User: The target is a nuclear transport factor 2 family protein from Flavobacteriaceae, possibly a single domain of it: MKKLTLTILTLATLLLASCDTKKIEVLSDQDKATIKTEVEVVINQIIENSEAGNFEKATEPYLNSPEFIAISNGVVANYTGYIKSNKEYFGAVAHQKYNETNILFTYIDKKNVIMTYIGTGHATFKDKQQFKIDPFAATLVFKKIDDSWKVTYSNEFATITPVAEDSTNTK

The starting design is a 63-residue minibinder: FPSRYNLVDAIAKIIKEEGDEDLLEEFLEAVDEFDDDDDDDGSFYFSEIFSEVMRRLRRRRRQ

In silico complex, binder last:
Amino acid sequence: MKKLTLTILTLATLLLASCDTKKIEVLSDQDKATIKTEVEVVINQIIENSEAGNFEKATEPYLNSPEFIAISNGVVANYTGYIKSNKEYFGAVAHQKYNETNILFTYIDKKNVIMTYIGTGHATFKDKQQFKIDPFAATLVFKKIDDSWKVTYSNEFATITPVAEDSTNTK
Amino acid sequence: FPSRYNLVDAIAKIIKEEGDEDLLEEFLEAVDEFDDDDDDDGSFYFSEIFSEVMRRLRRRRRQ
Repeated sequence: MKKLTLTILTLATLLLASCDTKKIEVLSDQDKATIKTEVEVVINQIIENSEAGNFEKATEPYLNSPEFIAISNGVVANYTGYIKSNKEYFGAVAHQKYNETNILFTYIDKKNVIMTYIGTGHATFKDKQQFKIDPFAATLVFKKIDDSWKVTYSNEFATITPVAEDSTNTK
Repeated sequence: FPSRYNLVDAIAKIIKEEGDEDLLEEFLEAVDEFDDDDDDDGSFYFSEIFSEVMRRLRRRRRQ
């Protein structure tokens, strides 16, 4: 009875202190390194499958949620709209190559990180037309859900311009 | 990573640079009709619209 009463009072004091304080979570350098390593696996899945034209695997990490938002050159879509537009794009593309200029991580907390990809690209379409993608910038918000990192928000800007057909057709 | 929205924007800019306002309007209306229909066949029809617009733009450059 006395030890239980003291334990309850101590626990109540700790709960009140926690409720009164809304502290900004500070991630250690090891926490950041772990998050970066885990998210890079997913980013590499997205990029490599996008380069290969594998729509299903490239879009697998994207969260099917009514709160999902994607923006592509200022056009807003929900999950269903974004997946449909990717399927249509990959239906036209034979293969792509992306070249990273920079990749940046903004660590929010242990389960939320913003990834910013800056680069360029080249797309070869099934009809042999070729396009340069320059600049390319993608901001993806990753949320850790059930031990998996999922994309919950995408904002992408791509300037796509035709490439002359004579010097690049052999690829 | 790029979707049809990025490509639609790119094609519209190319048409504007050629000064063909009628083709621009036709293209944007065709894109809107596919989005409103929302069938799985939309990806097939998008590639056909894209190819047709590029074919018309190539013909204009010969003139």

Where does it sit on the target?

Reply: Every structure and outcome here is a computed prediction, with no measurement behind it. The binder's N-terminal loop lies against a hydrophobic patch, where F1 meets target I46, I47, Y98 and F136, and P2 meets target Y89, Y98 and F136. In binder helix 1, R4 forms a salt bridge with target E88, while N6 and D9 hydrogen bond to target N73. Binder helix 3 rests F50 against target F125 and F131.

User: What does R58L do to the binder?

Reply: R58L is predicted to impair binding. In helix 3, R58 only grazes target Q129 and E165, and the mutant has no reliable pose. Arginine may suit those polar neighbours better than leucine, though such light contact explains little. The starting design remains the parent sequence, the best so far and the basis for the next mutant.

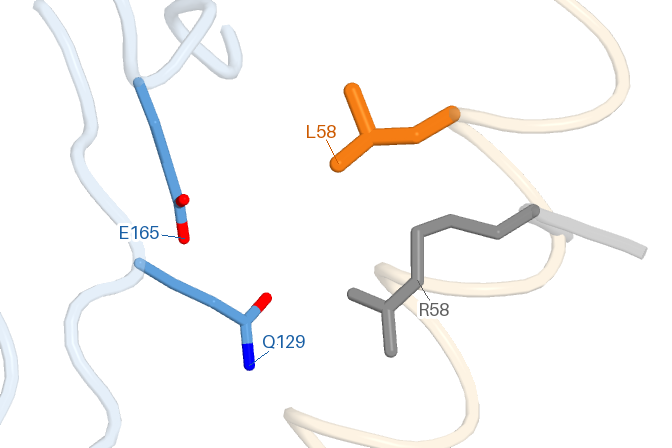
R58L is shown with the old side chain in gray, the new one in orange, and target Q129 and E165 in blue. These views use one predicted model apiece and draw its polar contacts as dashes; the text counts only contacts that most of the models share.

User: And P2V?

Reply: P2V is predicted to improve binding. Valine keeps proline's contacts with target Y89, Y98 and F136, adds target I133, and makes a backbone hydrogen bond to Y98. Unlike proline, it has a backbone NH and more freedom to adjust, which may help the loop fit while staying hydrophobic. Binder R4 and Y5 also gain contacts, although D38 loses a salt bridge to target K84. P2V joins the parent sequence.

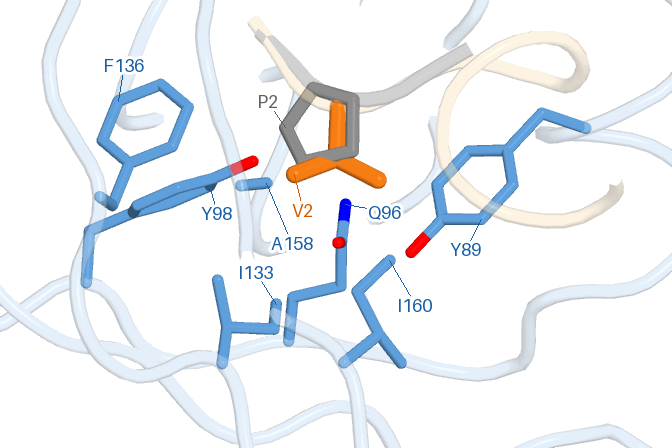
P2V is shown among target Y89, Y98, I133 and F136.

User: What about N6W+Y45S?

Reply: N6W+Y45S is predicted to impair binding severely, and is dropped. Binder N6 hydrogen bonds to target N73 and touches target A158, whereas Y45 in helix 3 has no stable target contact. The mutant cannot be placed with confidence. Tryptophan may be too bulky here, but the two effects cannot be separated.

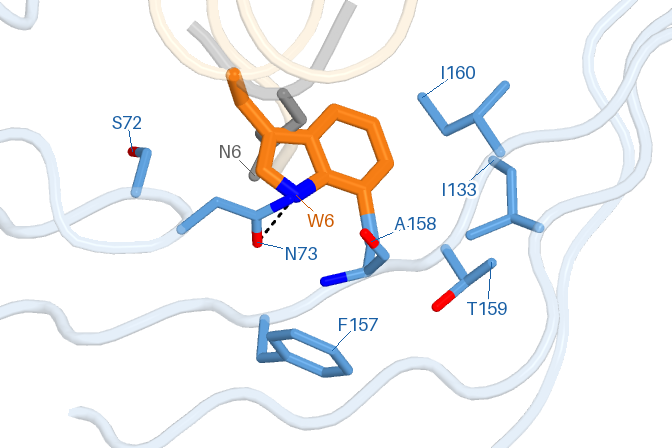
N6W appears with target S72, N73, A158 and I160.

User: How does N6L fare alone?

Reply: The prediction is that N6L impairs binding, so N6 stays. Leucine lies against target S72, N73 and A158, but cannot make asparagine's hydrogen bond. Binder F1 and V2 also lose their backbone hydrogen bonds to the target, suggesting that N6 helps align the neighbouring loop.

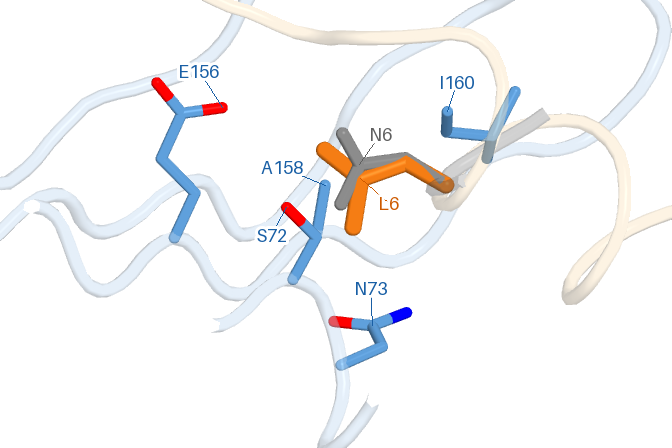
Target S72, N73 and A158 surround N6L.

User: What happens with F1N?

Reply: F1N is predicted to impair binding greatly, and is not kept. In the parent sequence, the ring contacts target I46, I47, Y98, Y117 and F136, while its backbone hydrogen bonds to target Y82 and E156. With asparagine, no dependable pose emerges. A small polar amide probably cannot replace so much nonpolar surface.

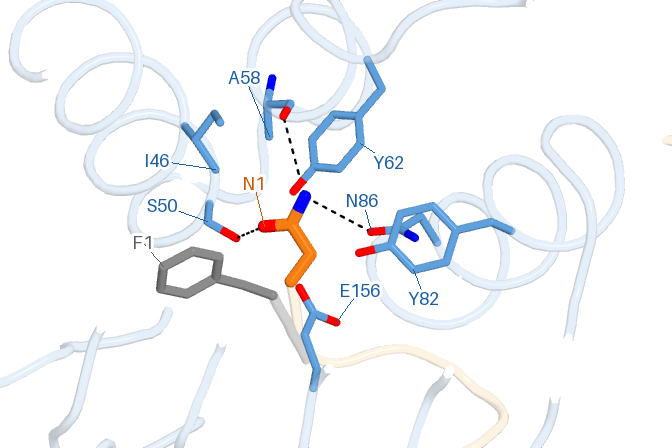
F1N is drawn with target I46, Y62, Y82 and E156.

User: And F1V+D41N?

Reply: F1V+D41N is also predicted to impair binding sharply, leaving the parent sequence unchanged. Binder D41 is a loop residue without lasting target contact, and the mutant's placement is uncertain. Valine is hydrophobic but may be too short to fill the space F1 occupies, although D41N could contribute.

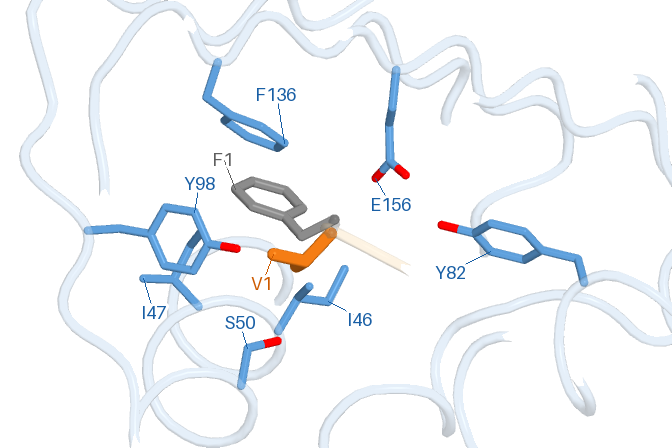
F1V appears beside target I46, I47, Y98 and F136.

User: What does I14R do?

Reply: I14R is predicted to impair binding and is set aside. Isoleucine in helix 1 rests on target P162, while arginine finds no steady partner. Losing that nonpolar contact seems to outweigh a new one between binder S43 and target G91.

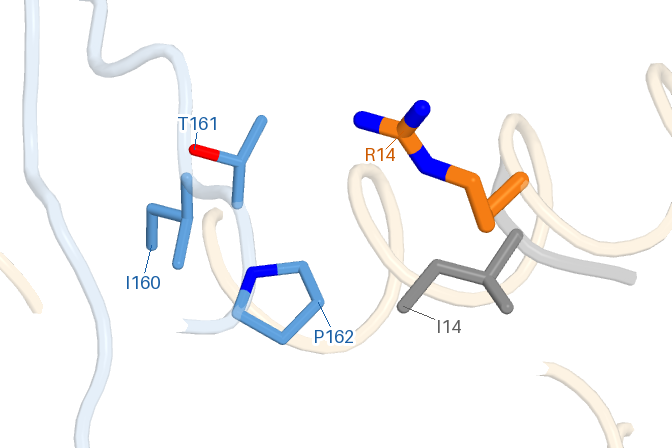
I14R is shown near target I160, T161 and P162.

User: How about R4Y+S43Y?

Reply: R4Y+S43Y leaves predicted binding about the same, so the parent sequence stands. Binder Y4 still lies against target S85 and E88 but lacks the salt bridge, and Y43 in helix 3 touches E88 as serine does. Binder L7 and F34 gain contacts while Y5 loses some, so gains and losses may cancel.

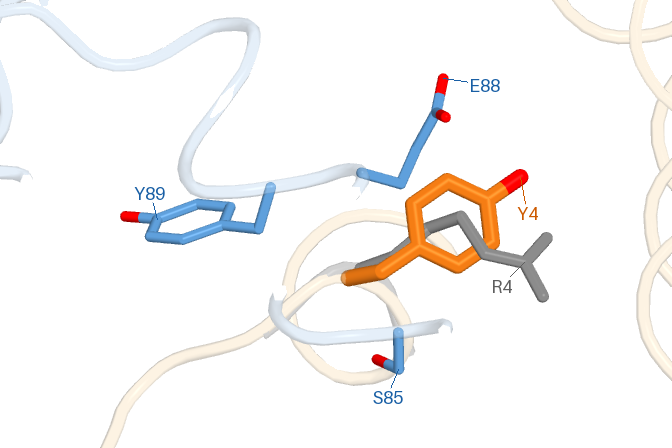
R4Y is drawn alongside target S85, E88 and Y89.

User: What comes of F1M+F44E?

Reply: F1M+F44E is predicted to impair binding, and neither edit is kept. Binder F44 in helix 3 has no consistent target contact, and the mutant gives no trustworthy pose. Flexible methionine may fill the F1 site less well than a ring, or glutamate may disturb the binder's own packing.

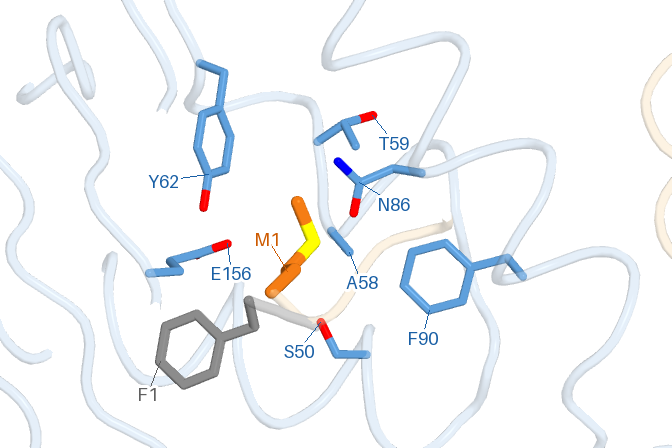
F1M appears with target A58, Y62, N86 and F90.

User: And Y5Q+F34L?

Reply: Y5Q+F34L is predicted to improve binding greatly. In helix 1, glutamine retains tyrosine's contacts with target S72 and V75 and its backbone hydrogen bond to target S85, but gives up packing against target A77 and S85 and a hydrogen bond to target G81. In helix 2, L34 gains a backbone hydrogen bond to target K84, where F34 has no steady contact. The smaller residues may let the helices settle better, but neither can be credited alone. Both enter the parent sequence.

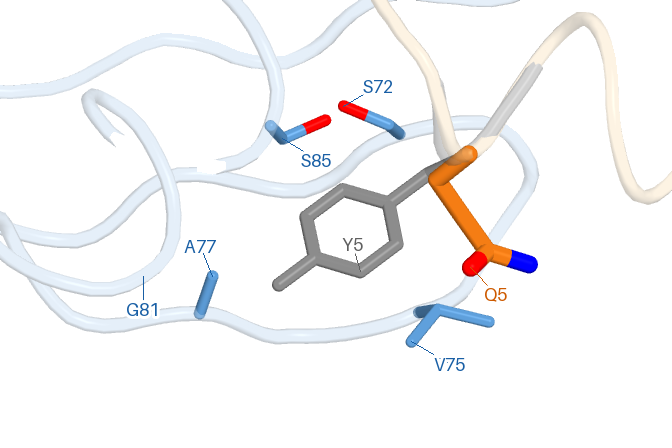
Y5Q is shown with target S72, V75, A77, G81 and S85.

User: What does R4A+Q5S do?

Reply: R4A+Q5S is predicted to impair binding and is discarded. Alanine keeps the backbone bonds to target S85 but loses both packing and the salt bridge with target E88. Serine hydrogen bonds to S85 but no longer reaches target S72 or V75. Shortening either side chain could account for the loss.

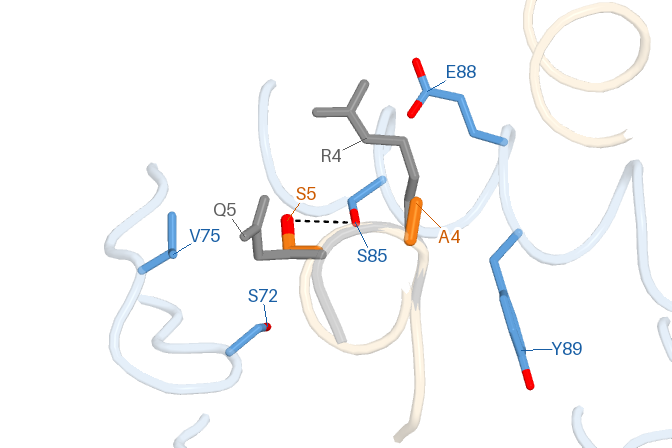
R4A+Q5S is drawn with target S72, V75, S85 and E88.

User: And R4N by itself?

Reply: R4N is predicted to impair binding heavily, so R4 stays. Asparagine trades the salt bridge to target E88 for a hydrogen bond and also touches target Y89. Contacts shift elsewhere, with binder L34 losing target K84 and binder S47 losing target A92. Since the mutant containing R4Y holds level without the salt bridge, side-chain size may matter as well as charge.

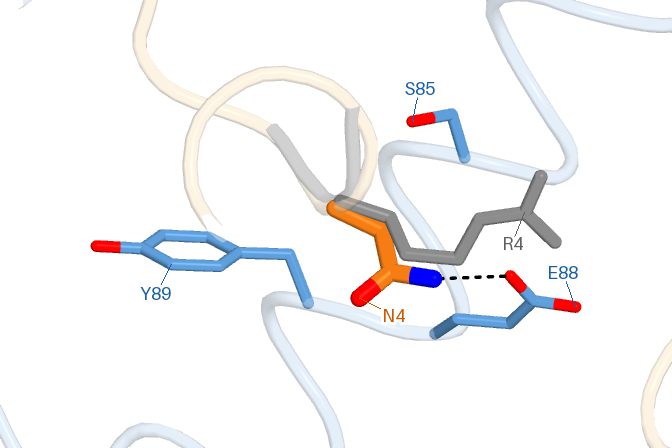
Target S85, E88 and Y89 are shown around R4N.

User: What about F1Y+L34Y?

Reply: For F1Y+L34Y, predicted binding is strongly impaired, and the parent sequence is retained. No reliable pose shows what becomes of F1's packing or L34's backbone bond to target K84. An added hydroxyl may fit poorly in the hydrophobic site, but restoring a ring at binder position 34 could also be costly.

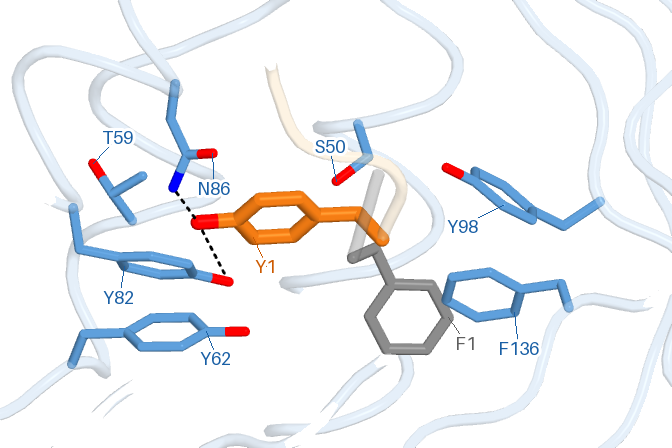
F1Y appears among target Y62, Y82, Y98 and F136.

User: How does D35A fare?

Reply: D35A is predicted to impair binding and is not carried forward. In helix 2, D35 sits near the like charge of target E88, while alanine just brushes target K84. Removing a repulsion would ordinarily help. Binder Q5 loses its backbone bond to target S85, but the contacts do not clearly explain this result.

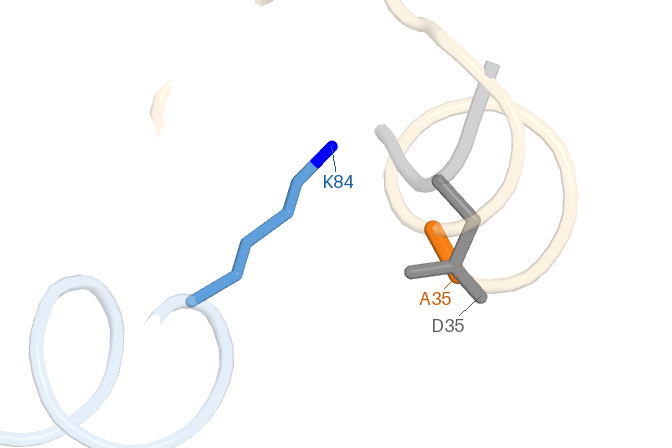
D35A is shown next to target K84.

User: What about Q5M?

Reply: Q5M makes little difference to predicted binding, so Q5 remains. Methionine keeps the contacts with target S72 and V75 and adds packing against target A77, Y82 and S85. Glutamine's amide therefore seems dispensable, and touching more of the target is not automatically a gain.

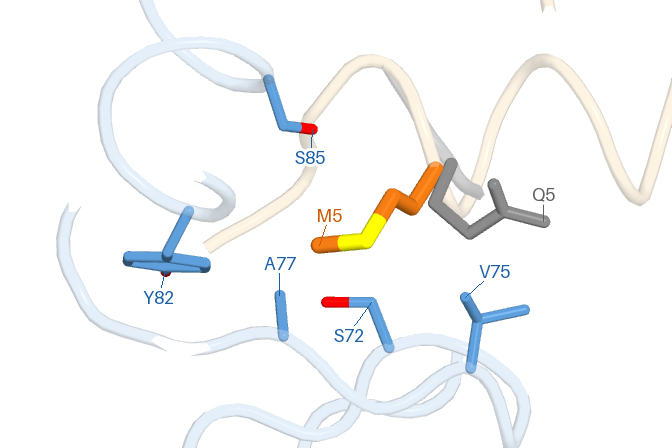
Q5M is drawn with target S72, V75, A77, Y82 and S85.

User: And F46P?

Reply: F46P is predicted to impair binding severely and is dropped. Phenylalanine leans on target E88, which proline scarcely reaches. Proline also lacks the backbone NH that a helix uses for hydrogen bonding, so it may distort helix 3.

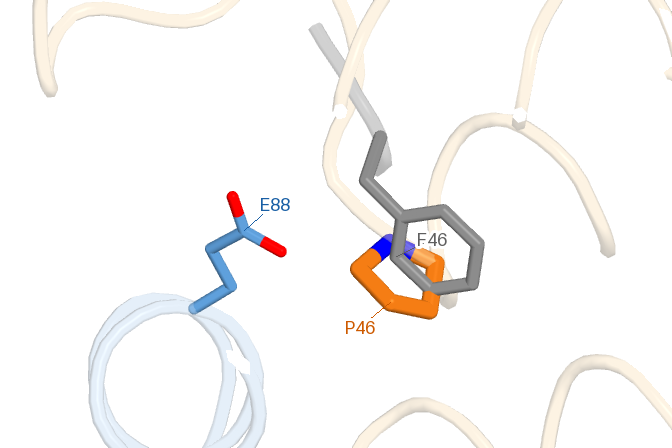
F46P is shown near target E88, with the old binder laid onto the new pose.

User: What happens with F1L+G42A?

Reply: F1L+G42A is predicted to impair binding by a wide margin, so neither edit stays. Leucine keeps target I46 but otherwise packs against target A58, Y62, N86 and F90 in place of the ring's partners. The loop loses its backbone bonds to target Y82 and Y98. In helix 3, A42 rests on target E88, which glycine only skims. The rearranged loop is a plausible cause, though F1L is not tested alone.

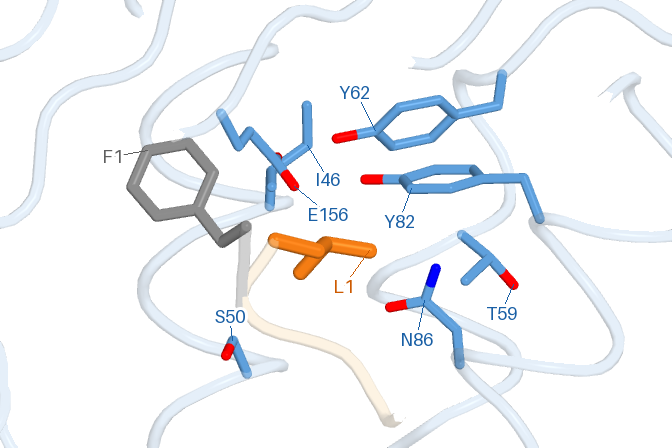
F1L appears with target I46, Y62, Y82, N86 and E156.

User: What does F50I do?

Reply: F50I is predicted to improve binding and joins the parent sequence. Phenylalanine in helix 3 contacts target F125, Q129 and F131, while isoleucine keeps only F125. Elsewhere, binder N6 gains a hydrogen bond to the backbone of target E156, L7 reaches target I160, and F46 reaches target Y89. Binder Q5 loses its bond to target S85, and L7 leaves Y89. The smaller hydrophobic side chain may let its neighbours seat better.

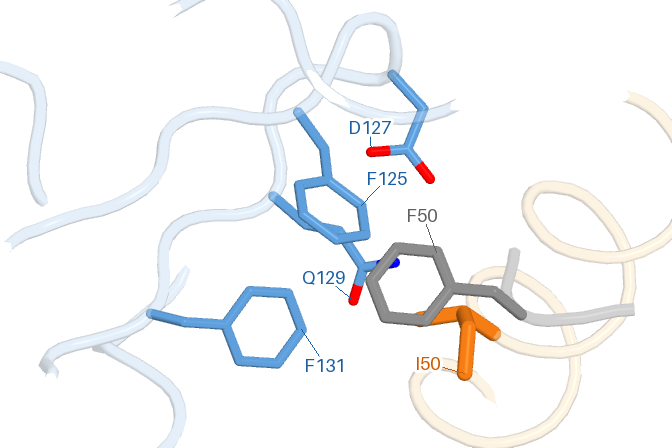
F50I is shown beside target F125, D127, Q129 and F131.

User: Which design is best overall?

Reply: The design carrying P2V+Y5Q+F34L+F50I is predicted to bind far better than the start, with a confidently modelled interface. Its sequence is: FVSRQNLVDAIAKIIKEEGDEDLLEEFLEAVDELDDDDDDDGSFYFSEIISEVMRRLRRRRRQ

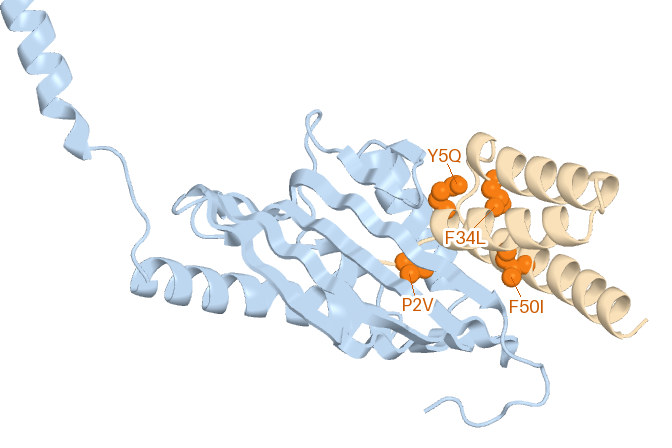
The whole final complex is shown with the target in pale blue, the binder in pale orange, and side chains that differ from the start as orange spheres.

User: What does this target want from a binder?

Reply: The predictions favor a hydrophobic N-terminal anchor: phenylalanine at binder position 1 against target I46, I47, Y98, Y117 and F136, followed by valine, with backbone hydrogen bonds to target Y82, E156 and Y98. Every mutant replacing F1 fares worse, although only F1N isolates that position.

Along helix 1, they favor a large side chain such as arginine at position 4 beside target E88, glutamine or methionine at 5 reaching target S72 and V75, asparagine at 6 bonding to target N73, and isoleucine at 14 on target P162. In the other helices, they favor leucine at 34, whose benefit is seen only together with Y5Q, phenylalanine at 46, and isoleucine at 50 against target F125. Binder D35 and R58 are worth keeping too, and in the final model R58 hydrogen bonds to the backbone of target V163.

The predictions argue against a small polar residue at position 1, short side chains at 4, loss of the hydrogen bond at 6, arginine at 14, and proline at 46. They favor side chains that let the whole interface fit, even when an individual residue touches less of the target.